# Fitting a minibinder to a VapC family ribonuclease

A surface that mixes hydrophobic side chains, exposed backbone and charges of both signs asks a binder to cover the nonpolar groups while finding partners for the polar ones. This is the problem posed by the site considered here, on a VapC toxin family PIN domain ribonuclease from Chloroflexota. None of the binders has been made or assayed; all structures and outcomes are computed.

Target sequence: MILYTDTSALIKRYIGESGSSDVVAWIREADLIGVSIITRAEAGATFSRLHRSGIIDTTTAELLLKEFRLHWPSYMRLRINENLVATAESLAWQYGLRGYDAVHLASAVIWQESLGETVILATYDRQLWGAAALVGLEVLPHQL

Starting 63-residue minibinder: MDFDDPDEAFDFLDWIERNFPPRPRFVRYVRRKVRETGDLEWFKRQVRVFLETEGLRESDVFR

In silico complex, binder last:
Amino acid sequence: MILYTDTSALIKRYIGESGSSDVVAWIREADLIGVSIITRAEAGATFSRLHRSGIIDTTTAELLLKEFRLHWPSYMRLRINENLVATAESLAWQYGLRGYDAVHLASAVIWQESLGETVILATYDRQLWGAAALVGLEVLPHQL
Amino acid sequence: MDFDDPDEAFDFLDWIERNFPPRPRFVRYVRRKVRETGDLEWFKRQVRVFLETEGLRESDVFR
């Protein structure tokens, strides 16, 4: 299984919440795990928001960041070039996506084309999930 | 880049393991697929994707 995760899915590896056991299992079963290069910034922003809102304390936030940084080299960290952002622009227009969601969708589509292998997109964002299904990607979870 | 037989592909994967130690998923997956299929054109695609994700050009690796 070749798995691409957006931040909404990947964060569940680090934050115990609804869907975390599924995400951990998918990561375990995956042969390759792809993310966007921007996922590092998005994960940092997510841990910061959880800390500022009082959901996690400073010690927990620092440990999660350390764990995320430890895993980072093991992800296939997909770069963003002109072709990718042109594709993302088109997808954002066609499906009403936020810029970050369009980057994730473009990354998964282009990665699938480049590999010549089926890529499964994992996301818990309803807008991204719907757009991914419409472009014909396999998506996880099977129902959102 | 040219890979004329599977042994050259395996030698390149060994080079990756020596030079990119936190990549065990990629090396394991690609090695298994080359063993099962012998598909060197598929292997070259995986190498190109890998180099792109590492910010490397073929000239940085193949001289």

In the starting model, the binder's second helix lays F26 and Y29 against a patch that includes target I2, L32 and M76. Its third helix meets target S114 and L115, and binder R32, K33 and E54 form salt bridges with target D31, E117 and R77, respectively. Each trial modifies the running best. Residues below belong to the binder unless marked as the target's.

## Trial 1: Q46R+E54Q

Assuming the binder acquires Q46R+E54Q, the complex is predicted to be far less stable. Originally, Q46 hydrogen-bonds to the backbone of target L115 and E54 pairs with target R77. The variant cannot be placed reliably on the target, so its contacts are unknown, and neither substitution can be blamed alone.

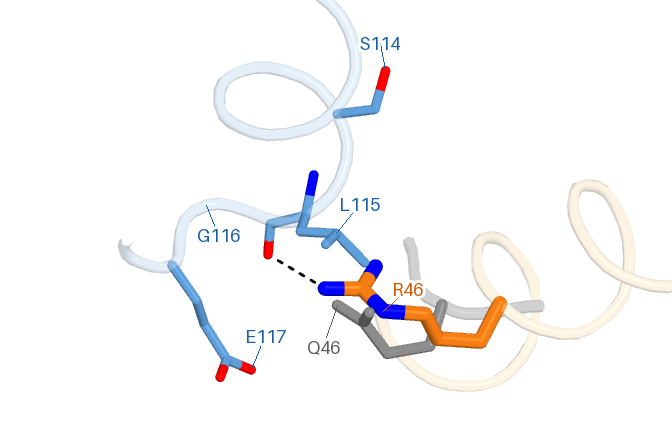
Q46R beside target S114, L115, G116 and E117, with the old side chain gray, the new one orange and target residues blue. Here and below, any dashes link polar atoms that lie close in one sampled model; the description keeps to bonds found in a majority of the models.

## Trial 2: E54V

Against the target, the E54V variant is predicted to perform on par with the running best. Valine gives up the salt bridge to target R77 and only grazes target R79, suggesting that the bridge is dispensable in this setting. The starting design is retained.

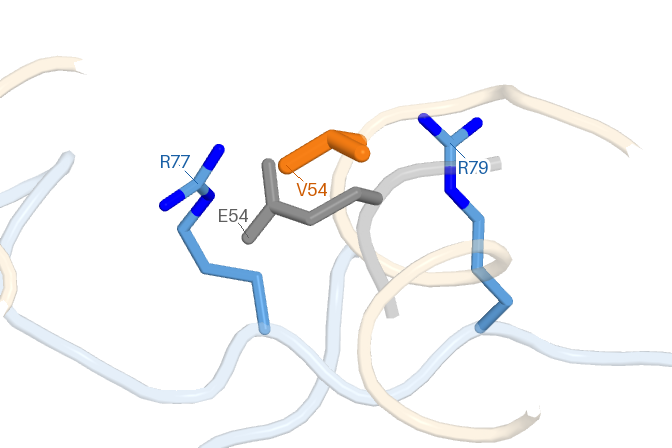
E54V with target R77 and R79.

## Trial 3: K33A

The modelled interface after K33A is plausibly less stable. Alanine loses the salt bridge to target E117 and makes no lasting contact, while R25 now lies near the similarly charged target R13. Either change could contribute, and lysine stays.

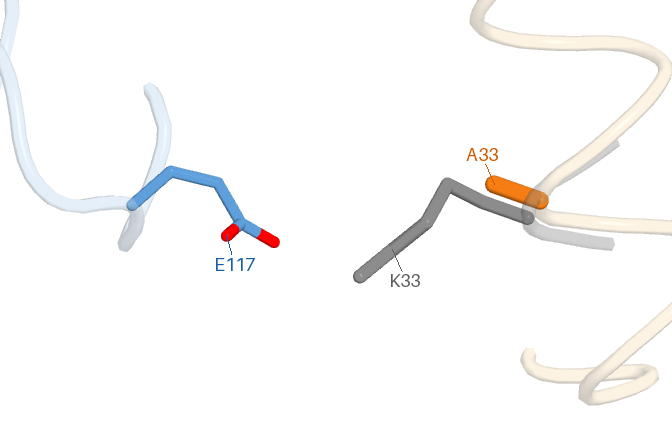
K33A with target E117.

## Trial 4: T53M

With T53M in the binder, the complex is expected to be more stable. A backbone hydrogen bond to target R79 gives way to packing against target M76 and R77, and Y29 gains a hydrogen bond to target E117. The longer, flexible methionine probably reaches nonpolar surface that threonine cannot. This variant becomes the running best.

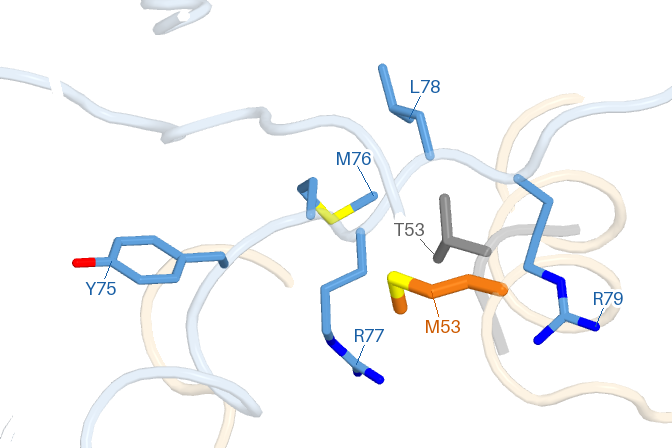
T53M alongside target Y75, M76, R77, L78 and R79.

## Trial 5: W42F

The W42F variant is predicted to perform worse than the running best. Tryptophan both rests against target L115 and hydrogen-bonds to its backbone. Phenylalanine preserves the packing but lacks the indole NH, so the missing bond is the likely cost. W42 is kept.

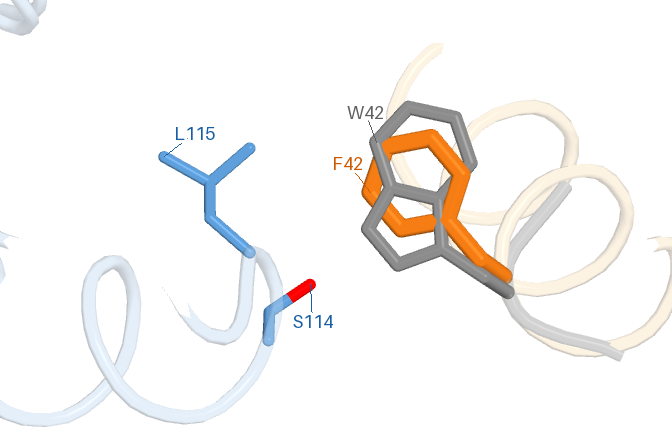
W42F with target S114 and L115.

## Trial 6: R23Q

After R23Q, the computed interface is plausibly more stable. Arginine in this loop sits near target R77, positive beside positive. Glutamine instead hydrogen-bonds to the backbone of target P73 and Y75 and lies against target S74. P22 also gains contact with target P73, and Y29 with target L115. Relief of repulsion and a better polar fit may both help, and R23Q is carried forward with T53M.

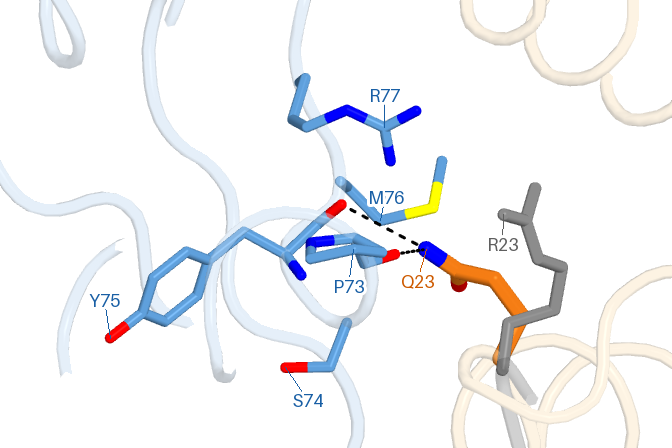
R23Q beside target P73, S74, Y75, M76 and R77.

## Trial 7: Q23N

If the binder takes on Q23N, the complex is predicted to be less stable. Asparagine keeps the contacts with target P73 and S74 but loses the bond to the backbone of target Y75, while Y29 picks up target D31. Being one methylene shorter, it probably cannot span both backbone sites. Glutamine remains.

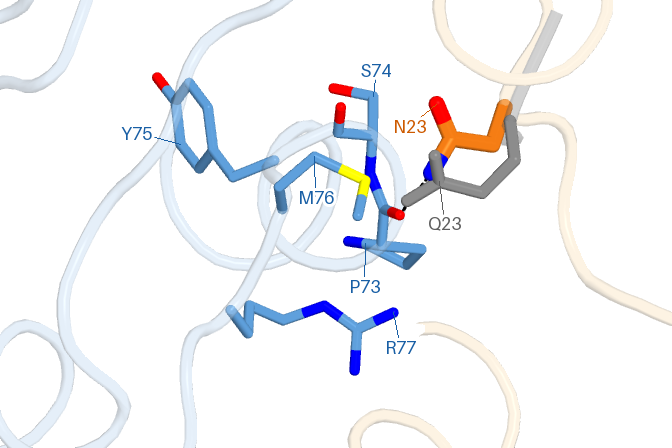
Q23N beside target P73, S74, Y75, M76 and R77.

## Trial 8: K44E

The K44E variant is expected to perform about as well as the running best. Neither residue at this third-helix position contacts the target consistently, which may explain why reversing the charge matters so little. The substitution is not adopted.

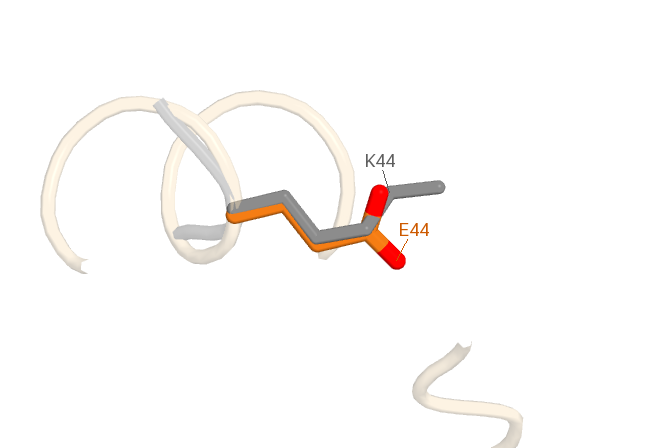
K44E, with no target residue near enough to be drawn.

## Trial 9: Y29V+Q46V

The modelled interface after Y29V+Q46V is plausibly far less stable. Y29 nestles among target I2, L32, L115 and E117 and hydrogen-bonds to the last, whereas V29 meets only target D31. Position 46 trades a hydrogen bond to the backbone of target S114 for packing against target L115. Q23 also loses its bond to target Y75, and R25 its contact with target I33. Removing the ring is a reasonable suspect, but the two effects are not separated, and both substitutions are discarded.

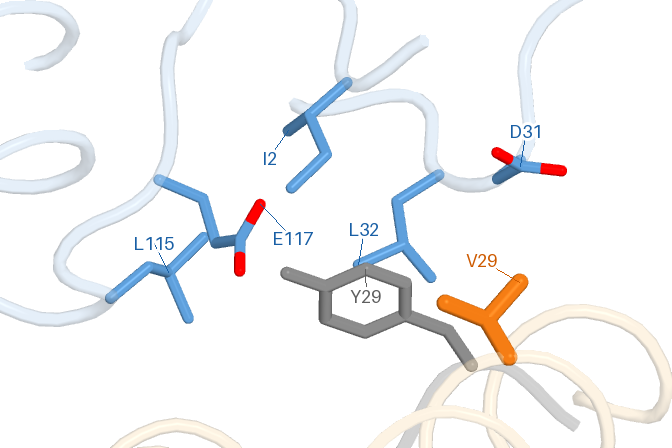
Y29V among target I2, D31, L32, L115 and E117.

## Trial 10: Y29Q

Assuming the binder acquires Y29Q, the complex is predicted to be far less stable. No dependable binding arrangement emerges, so glutamine's contacts cannot be described. This trial isolates position 29 and suggests that hydrogen-bonding ability cannot replace tyrosine's broad aromatic packing. Y29 stays.

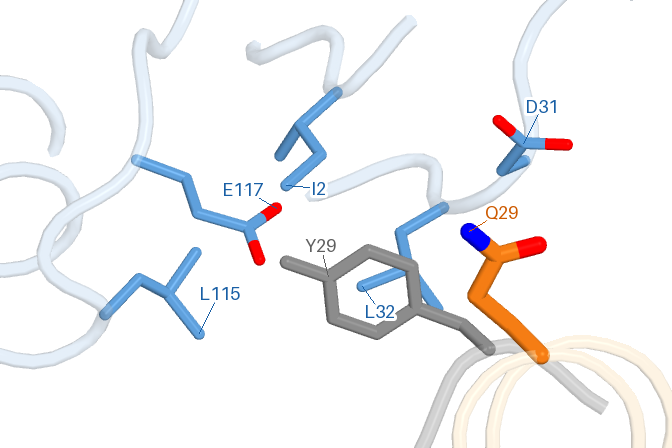
Y29Q among target I2, D31, L32, L115 and E117.

## Trial 11: E52K

Against the target, the E52K variant is computed to perform worse than the running best. Packing against target R79 is replaced by a backbone hydrogen bond to it. Q23 loses its bond to target Y75, and Y29 exchanges packing with target L115 and E117 for target D31. A positive charge near the arginine may shift the binder unfavorably, and E52 is retained.

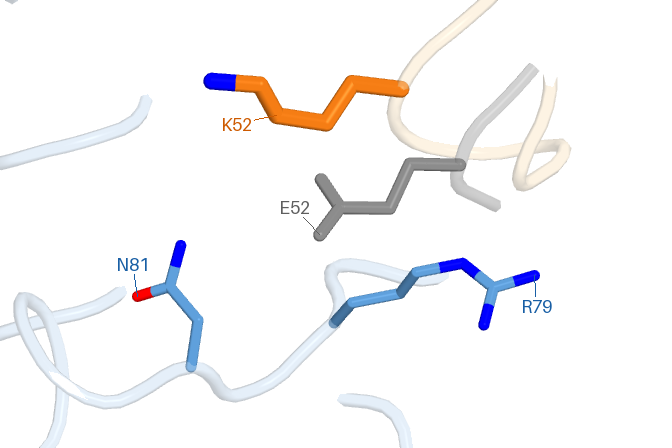
E52K with target R79 and N81.

## Trial 12: E54K

Following E54K, the predicted interface is plausibly much less stable. The salt bridge with target R77 becomes an encounter between positive charges. Q23 again loses its bond to target Y75, and Y29 gains packing with target D31 while losing it with target E117. Since valine is tolerated in trial 2, repulsion seems a likelier cause than the missing bridge alone. The variant is dropped.

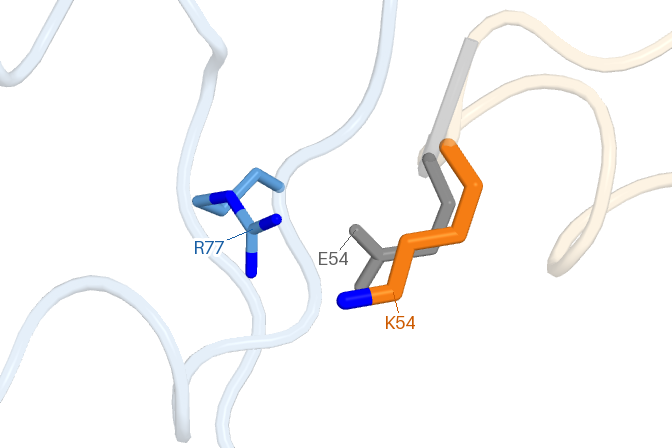
E54K with target R77.

## Trial 13: E54Y

With E54Y in the binder, the complex is expected to be far less stable. Tyrosine forfeits the salt bridge and only brushes target P73 and R77, while P22 loses its packing with target P73. The ring may fit poorly where the smaller valine is tolerated, or the bridge may matter more after T53M+R23Q. Glutamate stays.

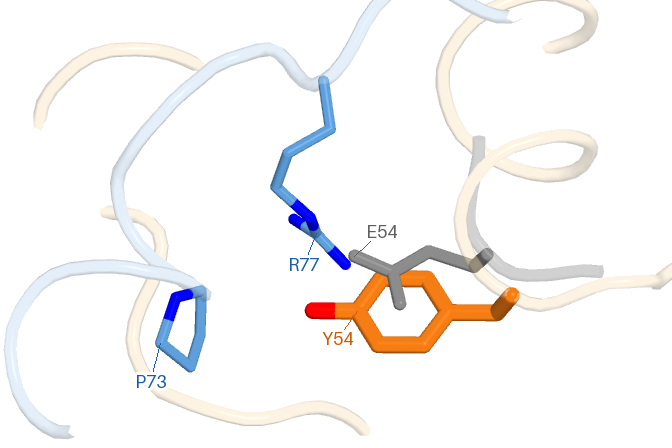
E54Y with target P73 and R77.

## Trial 14: D5S+P24D

The D5S+P24D variant is predicted to outperform the running best. Neither position holds a steady contact with the target before or after, so contacts do not explain the gain. Aspartate often suits the beginning of a helix, where position 24 lies, but its effect cannot be separated from that of the loop serine. Both are carried forward.

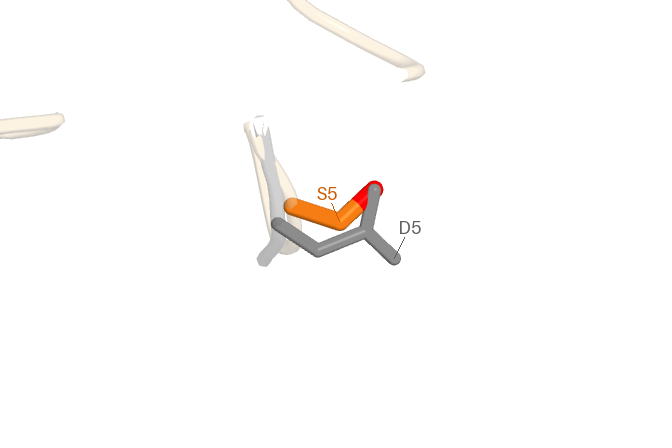
D5S, with no target residue near enough to be drawn.

## Trial 15: K33A

On the new running best, the modelled interface after K33A is plausibly as stable as before. The salt bridge to target E117 disappears as in trial 3, but R25 makes no new approach to target R13. The bridge's value apparently depends on context, perhaps because Y29 now also bonds to target E117. K33 is kept.

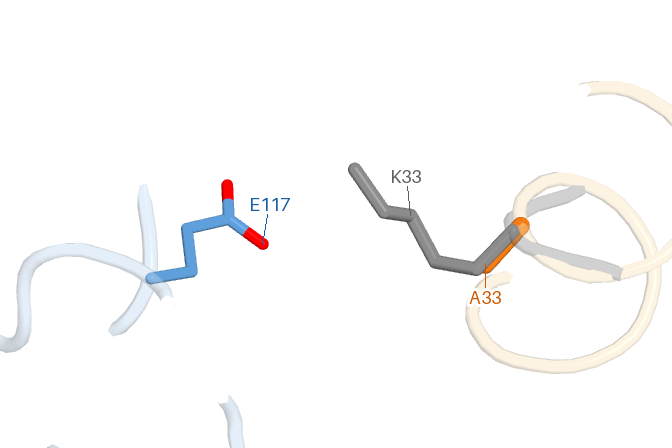
K33A beside target E117.

## Trial 16: L40V+R45V

If the binder acquires L40V+R45V, the complex is predicted to be about as stable as before. Position 40 has no persistent target contact in either form. V45 lies against target S114 instead of hydrogen-bonding to its backbone, and W42 loses its packing with target L115. These changes may be small or may offset one another, and the pair is not adopted.

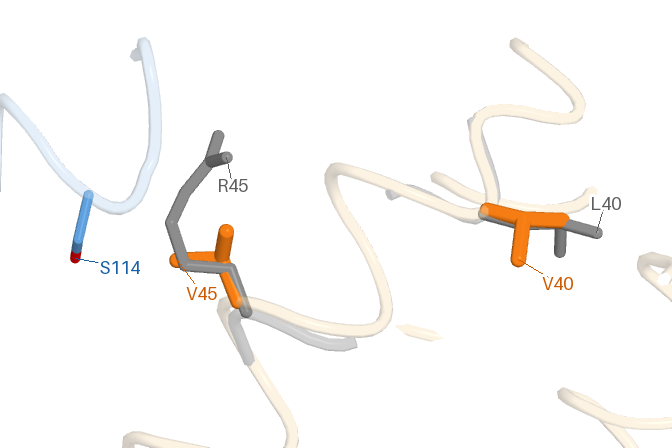
L40V+R45V with target S114.

## The design carrying D5S+R23Q+P24D+T53M

The best design overall comes from trial 14. It is predicted to perform far better than the starting binder, and its interface is modelled with confidence.

Final sequence: MDFDSPDEAFDFLDWIERNFPPQDRFVRYVRRKVRETGDLEWFKRQVRVFLEMEGLRESDVFR

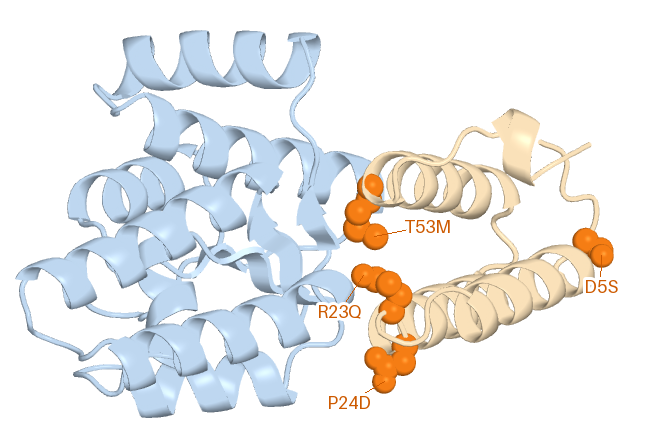
The final complex, with the target pale blue, the binder pale orange and the side chains that differ from the start as orange spheres.

## What this target wants from a binder

The predictions favor an aromatic center with polar anchors: tyrosine at 29 against target I2, L32, L115 and E117, and tryptophan at 42 to both cover target L115 and bond to its backbone. Along target P73 to R77, they favor methionine's nonpolar reach at 53 and a neutral amide of glutamine's length at 23. F26 packing, the R32 salt bridge and hydrogen bonds from R25, R45 and Q46 to the target backbone also feature in the model, although no trial isolates them.

Near target R77 and R79, the predictions favor glutamate over lysine at 52 and 54, and disfavor arginine at 23. They also argue against a bulky ring at 54, a shorter amide at 23, and losing the ring at 29 or the hydrogen-bond donor at 42. Positions 40, 44 and 45 appear tolerant of the substitutions tried, the value of K33 depends on its surroundings, and S5 with D24 is favored as a pair without steady contact with the target.